# Reading a Two-Helix Binder Against an ECF Sigma Factor

The surface covered here is a helical patch on an RNA polymerase sigma-70 factor of the ECF subfamily, from Cyclonatronum. Such factors direct RNA polymerase to particular promoters. The patch mixes greasy and charged side chains: Phe13, Phe17, Leu18, Phe21, Phe46, Leu47 and Trp50 lie among the acids Glu14, Glu22, Glu39, Glu44 and Glu51, with Lys10 at one edge. A binder therefore faces two demands, burying hydrophobic surface and answering negative charge.

Target sequence: MIKGLRRGNKQAFEELFLAFFEPLCGYALGITSDRQASECAVQETFLRLWERCETITDDMNIKAWLFKSVRNRCLDLLRHSAMRDKYQQDIITDMKLEESLNTYEERYADDEALIAKVNREVQRLPDPIRETYLLHRQDGLTYSEISEVLGLPQKTIESRISKALKLLRERLDRGNLYSVKTKKISG

The binder is a 66-residue minibinder, and its residues discussed below lie on two helices, called helix 1 and helix 2. Structures and effects on binding alike are computed estimates from a prediction model; nothing here was measured.

Starting binder: SRRERRIIRFLIRIRERAIEAFEELEEHIDEGDPEEAKEAMRKIENYIDLYDFALRVLERLIKEEE

Co-folded model of the target and the binder:
């Protein structure tokens, strides 16, 4: 695939576009919180790929390159916006979301409610942790690829994933325990 | 289809970038910046090629759904 791009292989470009456009939009949306800006960032990334296909090296991981390029574009867009400060602010949001989650769990029911709760807890992870977790679990990147995307050592990636799993386990277990205990005491 | 709508929006974006590159070319010509004008022309040609390519992909997807 990379060799095809270096020689202008249009079929390789098509395969990348069709396979990664939507995953990249989802990833970008997690950064920008703006659907139009996210799609624009992804479109720009593919324009850059087309322009630079002659400079791509054989050892380049194109999946990591796509995600890194989208991330850089999204951060540039936030640079001229208050959204960058909001994206990096995680402590106050976590405290508010935990309070809301405990109340919401009393309305919790079947398997669909559990899936929805898990998704909410993932969205409430601190931003650096959430991004790393989603790149791995949702977008299927290896730790080495995530290390390349984020510009961080692989040990840091491993630590963030471990922390994400610990937080998710604690929040899902604690919420269920408190909800059951509260109903028995009051009832 | 969802893929077709994605490509259509990509075509619109390519067209917008090509128009911006034409505006850059016009500006560089007026300012007498031949190296920047050459780069703007290269961008324009590249966007036209990508537009034609993306259009052929769209046409193929439409035929496959018939």
């Amino acid at each position: 695939m990379i060799k095809g791009l270096r020689r202008g292989n249009k079929q390789a470009f098509e395969e990348l576009f069709l396979a990664f456009f939507e995953p990249l939009c989802g990833y970008a949306l997690g950064i920008t919180s703006d659907r139009q800006a996210s799609e624009c960032a992804v479109q720009e990334t593919f324009l850059r790929l087309w322009e630079r296909c002659e400079t791509i090296t054989d050892d380049m991981n194109i999946k990591a390159w796509l995600f890194k390029s989208v991330r850089n574009r999204c951060l540039d867009l936030l640079r001229h916006s208050a959204m960058r400060d909001k994206y990096q602010q995680d402590i106050i949001t976590d405290m508010k979301l935990e309070e809301s989650l405990n109340t919401y769990e009393e309305r919790y029911a079947d398997d669909e409610a559990l899936i929805a709760k898990v998704n909410r807890e993932v969205q409430r992870l601190p931003d650096p942790i959430r991004e790393t977790y989603l790149l791995h679990r949702q977008d299927g990147l290896t730790y080495s690829e995530i290390s390349e995307v984020l510009g961080l050592p692989q040990k840091t990636i491993e630590s963030r994933i471990s922390k994400a799993l610990k937080l998710l386990r604690e929040r899902l277990d604690r919420g269920n325990l408190y909800s059951v205990k509260t109903k028995k005491i009051s009832g | 289809s969802r893929r077709e709508r994605r490509i259509i929006r990509f075509l619109i974006r390519i067209r917008e970038r090509a128009i911006e590159a034409f505006e850059e070319l016009e500006e560089h010509i007026d300012e007498g910046d031949p190296e920047e004008a050459k780069e703007a022309m290269r961008k324009i040609e590249n966007y036209i090629d990508l537009y034609d390519f993306a259009l052929r992909v769209l046409e193929r997807l439409i035929k496959e759904e018939e």

This sequence is the first baseline. The model does not place it reliably on the target, so its residues have no dependable contacts to describe. Each candidate is compared with the current baseline, and its mutations carry forward only if it replaces that baseline.

## 1. R13Y + I14V + N46H

On helix 1, Arg13 becomes tyrosine and Ile14 becomes the slightly smaller valine. On helix 2, Asn46 becomes histidine. None of the old residues has a trustworthy contact.

The candidate is a poorer predicted binder, and the baseline stays. The new residues have no reliable placement either, so the contacts cannot say which mutation hurts.

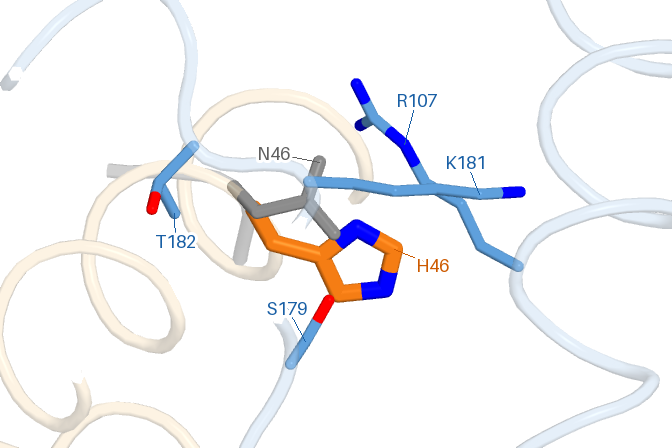
Close-up of N46H, with the old binder laid onto the new pose: old side chain gray, new one orange, and target residues Arg107, Ser179, Lys181 and Thr182 blue. These views use one predicted model apiece and draw its polar contacts as dashes; the text goes by what most predictions agree on, which may be fewer bonds.

## 2. R2Y + F10T

Both mutations are on helix 1. Arg2 gives up its positive charge for an aromatic ring, while Phe10 gives up its ring for a small, partly polar threonine. The baseline still offers no dependable contacts.

Predicted affinity decreases, so neither mutation is kept. The pose remains uncertain; one possible reason is that threonine offers much less hydrophobic surface than phenylalanine.

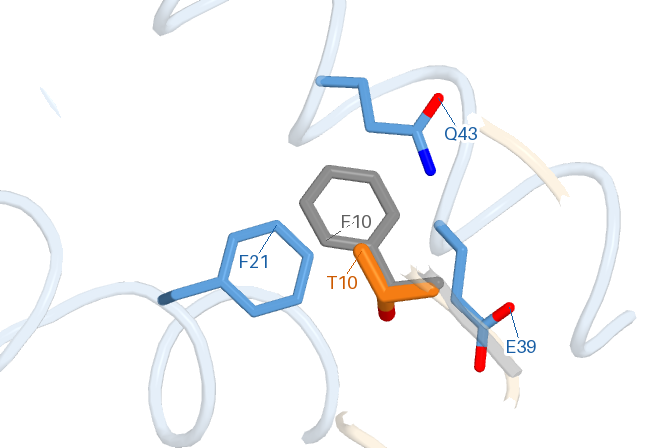
Close-up of F10T, with the old binder laid onto the new pose and target residues Phe21, Glu39 and Gln43 shown.

## 3. R2D + I7S + F53H

Arg2 on helix 1 switches from positive to negative, Ile7 on the same helix becomes a small polar serine, and Phe53 on helix 2 becomes histidine. What the old residues touch is still unknown.

This combination is predicted to destabilize the complex, and the baseline is unchanged. No new contact can be trusted, so the cause stays open among the three.

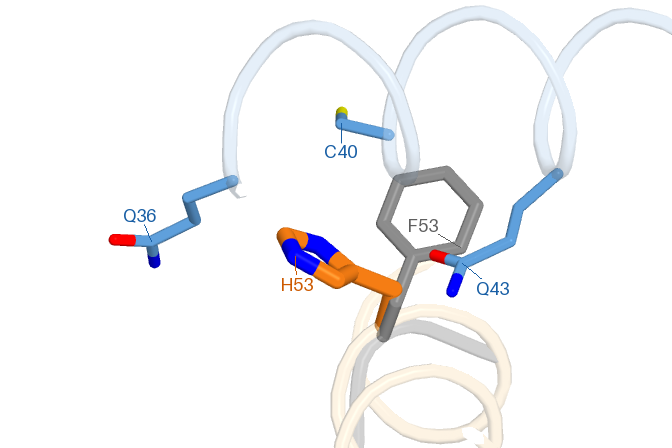
Close-up of F53H, with the old binder laid onto the new pose and target residues Gln36, Cys40 and Gln43 shown.

## 4. R6L + F53L

Here a charged residue on helix 1, Arg6, and an aromatic one on helix 2, Phe53, both become leucine. Neither has a dependable contact beforehand.

Predicted affinity is essentially unchanged, and the baseline stays. Yet this candidate does get a readable pose: the binder's Leu6 lies against the target's Phe21 and Glu39, and Leu53 reaches Lys10, Phe13, Glu14 and Trp50. Leucine suits the greasy neighbors, but these contacts do not explain why there is no predicted gain.

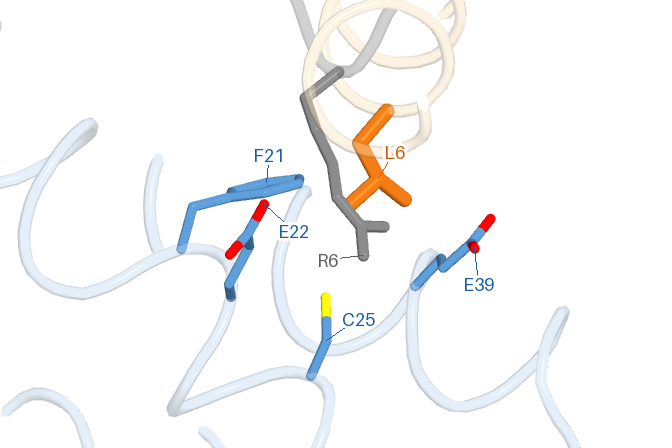
Close-up of R6L, with target residues Phe21, Glu22, Cys25 and Glu39 shown.

## 5. N46V + Y47L + F53K

Three helix 2 positions change. Asn46 and Tyr47 become the aliphatic residues valine and leucine, and Phe53 becomes a long, positively charged lysine. Their original contacts are unresolved.

The candidate is expected to reduce affinity, so all three mutations are dropped. None of the new side chains is placed with confidence, and the contacts leave the loss unexplained.

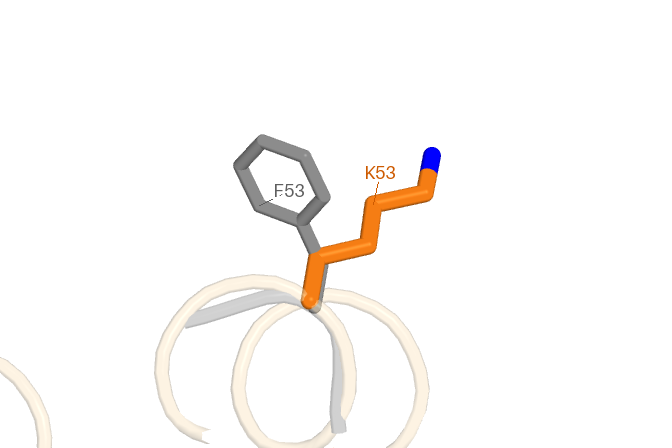
Close-up of F53K, with the old binder laid onto the new pose and no target residue close enough to be drawn.

## 6. I7V + F10L + R60W

On helix 1, Ile7 is trimmed to valine and Phe10 becomes leucine, which is hydrophobic but not aromatic. On helix 2, Arg60 exchanges its charge for the bulk of tryptophan. The old contacts remain unknown.

This is again a poorer predicted binder, and the starting sequence remains the baseline. With no reliable pose, the effects of the lost ring, the lost charge and the trimmed side chain cannot be separated.

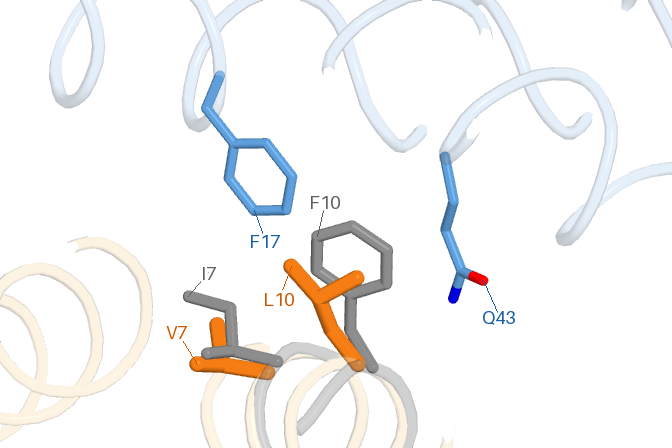
Close-up of F10L and I7V, with the old binder laid onto the new pose and target residues Phe17 and Gln43 shown.

## 7. R13Y + K43M

Arg13 on helix 1 becomes tyrosine, this time alongside a helix 2 mutation that turns the binder's Lys43 into methionine. Neither old residue has a dependable contact.

Predicted affinity increases greatly, and both mutations enter the new baseline. The complex now has a confident pose. The binder's Tyr13 rests against the target's Gln43, Glu44 and Leu47, whereas Met43 makes no lasting contact. Tyrosine probably suits this mixed spot because its ring is hydrophobic and its hydroxyl polar. Still, R13Y did not help in the first candidate, so the gain belongs to the pair.

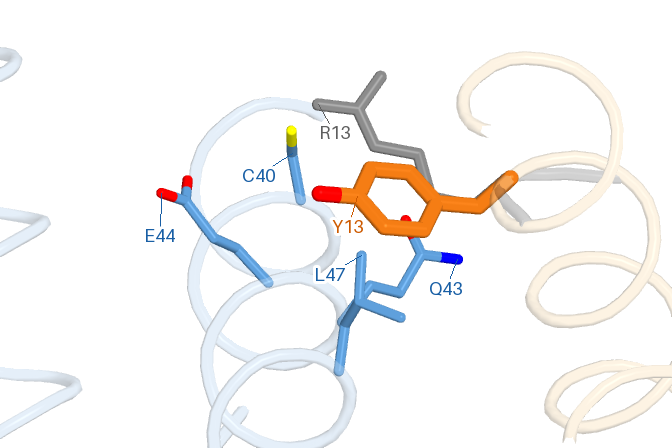
Close-up of R13Y, with target residues Cys40, Gln43, Glu44 and Leu47 shown.

## 8. R2Q + F10H

With a confident baseline, old contacts can be read. On helix 1, Arg2 lies against the target's Glu22, and Phe10 sits among Phe17, Gln43 and Phe46. The mutations make Arg2 a neutral glutamine and Phe10 a more polar histidine.

The candidate is predicted to destabilize the complex severely, and the baseline holds. The confident pose disappears, taking both sets of contacts with it. A likely reason is that histidine is less at home than phenylalanine beside Phe17 and Phe46, though losing Arg2's charge may contribute.

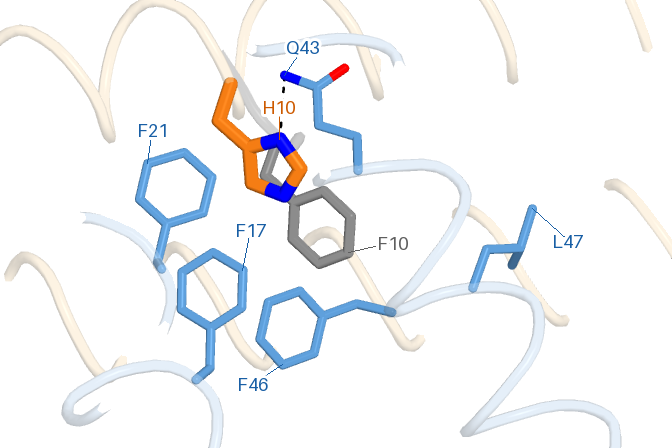
Close-up of F10H, with target residues Phe17, Phe21, Gln43, Phe46 and Leu47 shown.

## 9. I7V + V57I + L61I

These are small reshapings of aliphatic side chains. Ile7 on helix 1 touches the target's Phe17; on helix 2, Val57 touches Glu14 and Leu61 lightly grazes Leu18.

Predicted affinity decreases, and the three mutations are set aside. All three replacements keep the same partners. The recorded difference is elsewhere: the binder's Arg2 loses its contact with Glu22. That may matter, but the contacts do not show which mutation is responsible.

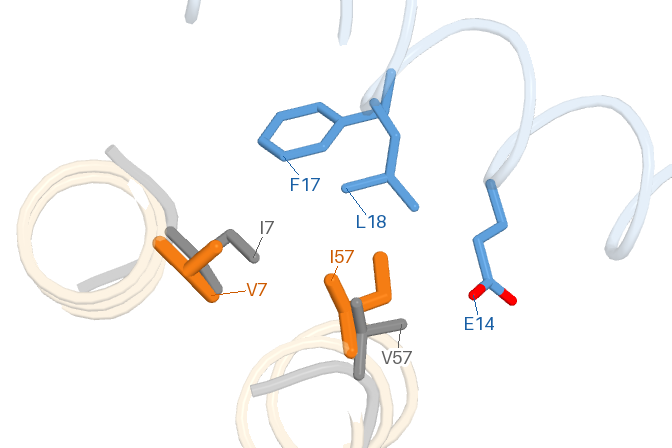
Close-up of V57I and I7V, with target residues Glu14, Phe17 and Leu18 shown.

## 10. Y13Q + F53Y

Tyr13 on helix 1 contacts the target's Gln43, Glu44 and Leu47, and becomes glutamine, which is polar and has no ring. Phe53 on helix 2 contacts Lys10, Phe13, Glu14 and Trp50, and gains a hydroxyl by becoming tyrosine.

The result is a far poorer predicted binder, so the baseline keeps both old residues. The confident pose is lost. Glutamine cannot replace the hydrophobic ring beside Leu47, which is a plausible cause, but F53Y came along and may share the blame.

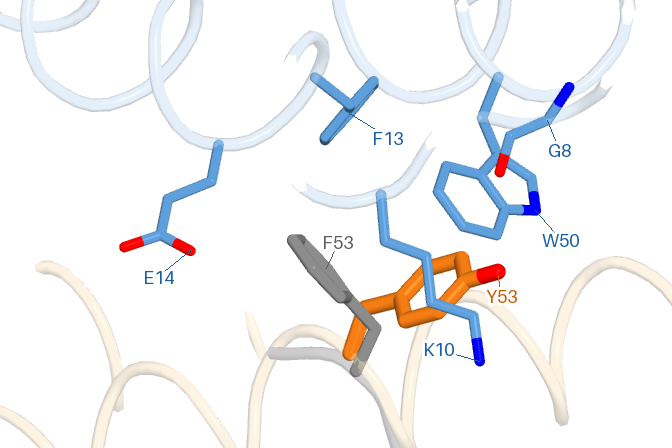
Close-up of F53Y, with the variant laid onto the earlier design's pose and target residues Gly8, Lys10, Phe13, Glu14 and Trp50 shown.

## 11. F53L + V57I

Both mutations are on helix 2. Phe53, touching Lys10, Phe13, Glu14 and Trp50, becomes leucine; Val57, touching Glu14, becomes the slightly larger isoleucine.

The pair is expected to enhance affinity and becomes part of the baseline. Leu53 keeps Lys10, Phe13 and Trp50 but leaves Glu14, while Ile57 keeps Glu14 and adds Leu18. Isoleucine's extra hydrophobic bulk probably helps it reach Leu18, although the gain cannot be divided between the mutations.

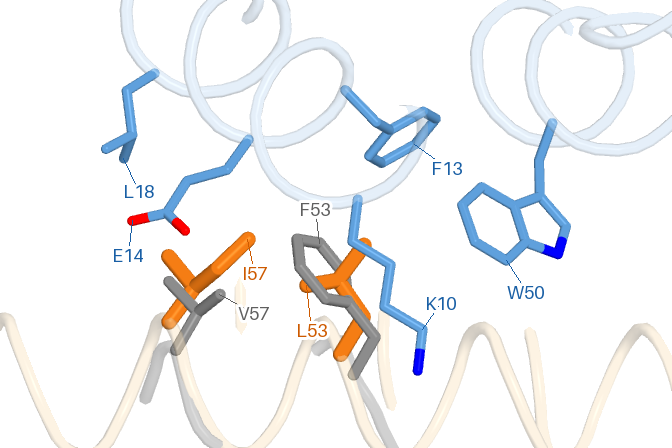
Close-up of F53L and V57I, with target residues Lys10, Phe13, Glu14, Leu18 and Trp50 shown.

## 12. I7T + R15G + R42E

On helix 1, Ile7, which lies against the target's Phe17, becomes threonine, and Arg15 becomes glycine. On helix 2, Arg42 becomes glutamate, reversing its charge. Neither arginine makes a steady contact with the target.

This is a better predicted binder, and all three mutations join the baseline. Thr7 only brushes Phe17, and positions 15 and 42 still make no steady contact. The interface thus gives no explanation for the improvement.

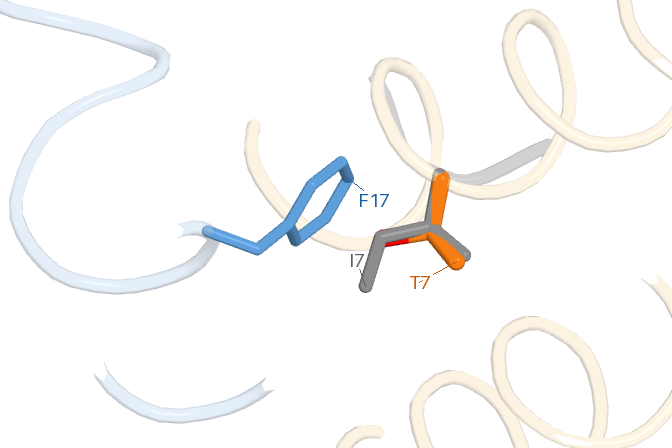
Close-up of I7T, with target residue Phe17 shown.

## 13. R9G + N46H

Arg9 on helix 1 forms a salt bridge with the target's Glu39, and its backbone hydrogen-bonds to Gln43. Asn46 on helix 2 hydrogen-bonds to Trp50 through both backbone and side chain. The mutations remove the first side chain and make the second histidine.

Predicted affinity drops sharply, and the baseline stays. Gly9 retains only the backbone bond to Gln43, and His46 only the backbone bond to Trp50. Losing the positive charge opposite Glu39 is a likely cause, but N46H is also present.

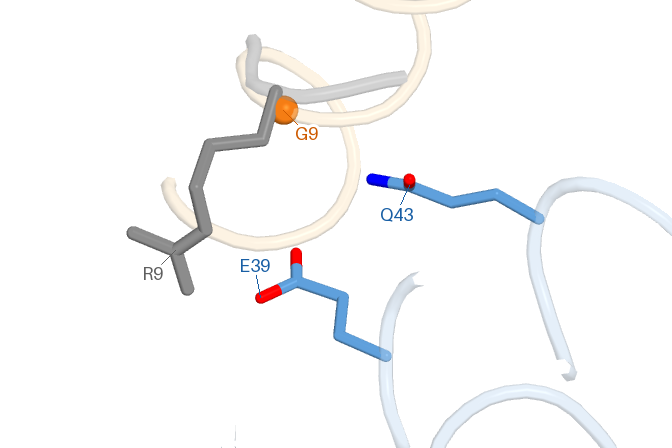
Close-up of R9G, with target residues Glu39 and Gln43 shown.

## 14. A21K + N46H

The same Asn46 mutation returns, now paired with A21K on helix 1. Ala21 has no steady contact; Asn46 still has its two kinds of hydrogen bond to the target's Trp50.

The model expects almost no change, and the baseline is retained. Lys21 remains free of the target, while His46 keeps both kinds of hydrogen bond and also lies against Trp50. The binder's Met43 gains a contact with Glu51. Since N46H is tolerated here, R9G looks the likelier source of the previous candidate's loss.

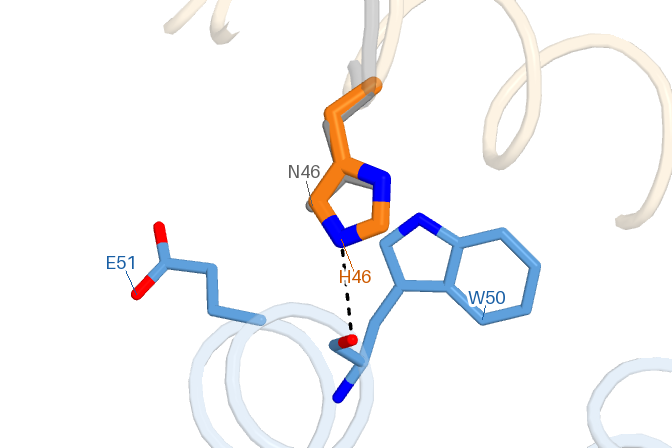
Close-up of N46H, with target residues Trp50 and Glu51 shown.

## 15. L53Q + R60K

Both mutations are on helix 2. Leu53 touches the target's Lys10, Phe13 and Trp50 and becomes polar glutamine; Arg60, salt-bridged to Glu14, becomes lysine, keeping its positive charge.

The candidate is predicted to bind less well, and neither mutation is kept. Gln53 gains a hydrogen bond to the backbone of Lys10 but loses Phe13, while Lys60 preserves the salt bridge. On helix 1, Arg3 loses its contacts with Leu18, and Arg6 its contact with Glu39. Glutamine's polarity probably suits the greasy site less well than leucine, though R60K may contribute.

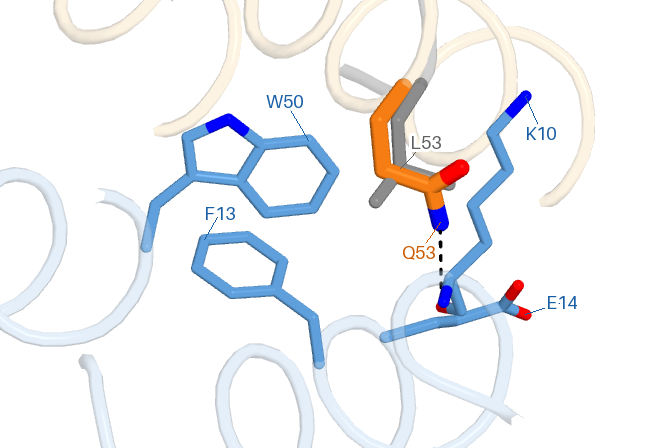
Close-up of L53Q, with target residues Lys10, Phe13, Glu14 and Trp50 shown.

## The Final Design and Its Lessons

The best predicted design is the candidate from section 12, carrying R13Y, K43M, F53L, V57I, I7T, R15G and R42E. It is predicted to bind far better than the starting sequence.

Final binder: SRRERRTIRFLIYIGERAIEAFEELEEHIDEGDPEEAKEAMEMIENYIDLYDLALRILERLIKEEE

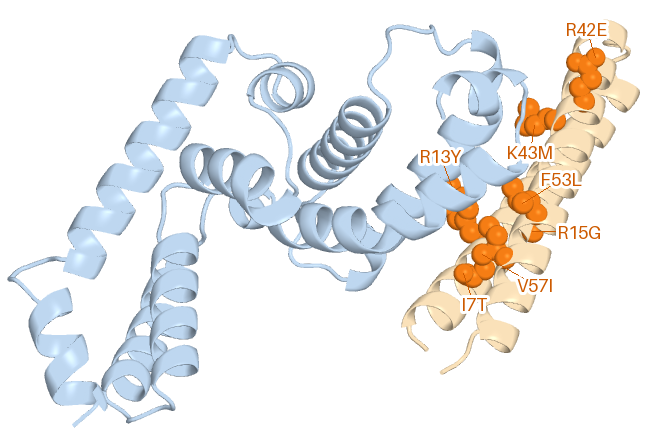
The whole final complex, with the target pale blue, the binder pale orange, and the side chains that differ from the start as orange spheres.

The predictions favor a positively charged helix 1 with aromatic anchors. Arg6 pairs with the target's Glu22 and Glu39, and Arg9 with Glu39; Arg2 lies near Glu22, and Arg3 hydrogen-bonds to the backbone of Leu18. Removing Arg9's side chain carries the clearest warning. At position 10, phenylalanine fits among Phe17, Gln43 and Phe46; threonine, leucine and histidine all appeared in poorer candidates, though never alone. At position 13, tyrosine suits Gln43, Glu44 and Leu47, but its benefit appeared only alongside K43M.

On helix 2, the predictions favor hydrophobic side chains at positions 50, 53 and 57, near Phe13, Trp50 and Leu18. Leucine at 53 was neutral in one pair and favorable in another, while histidine, lysine, tyrosine and glutamine all came with losses. Isoleucine at 57 helped beside F53L but not in section 9. A positive charge at position 60 answers Glu14, and Asn46 can apparently become histidine at little cost.

What to avoid, on this evidence, is polar substitution at the hydrophobic anchors and loss of the arginines facing acids. Position 7 is a caution against overextending that rule: threonine there came with a gain that the contacts do not explain. Arg56, close to the target's like-charged Lys10, was never varied and remains an open question.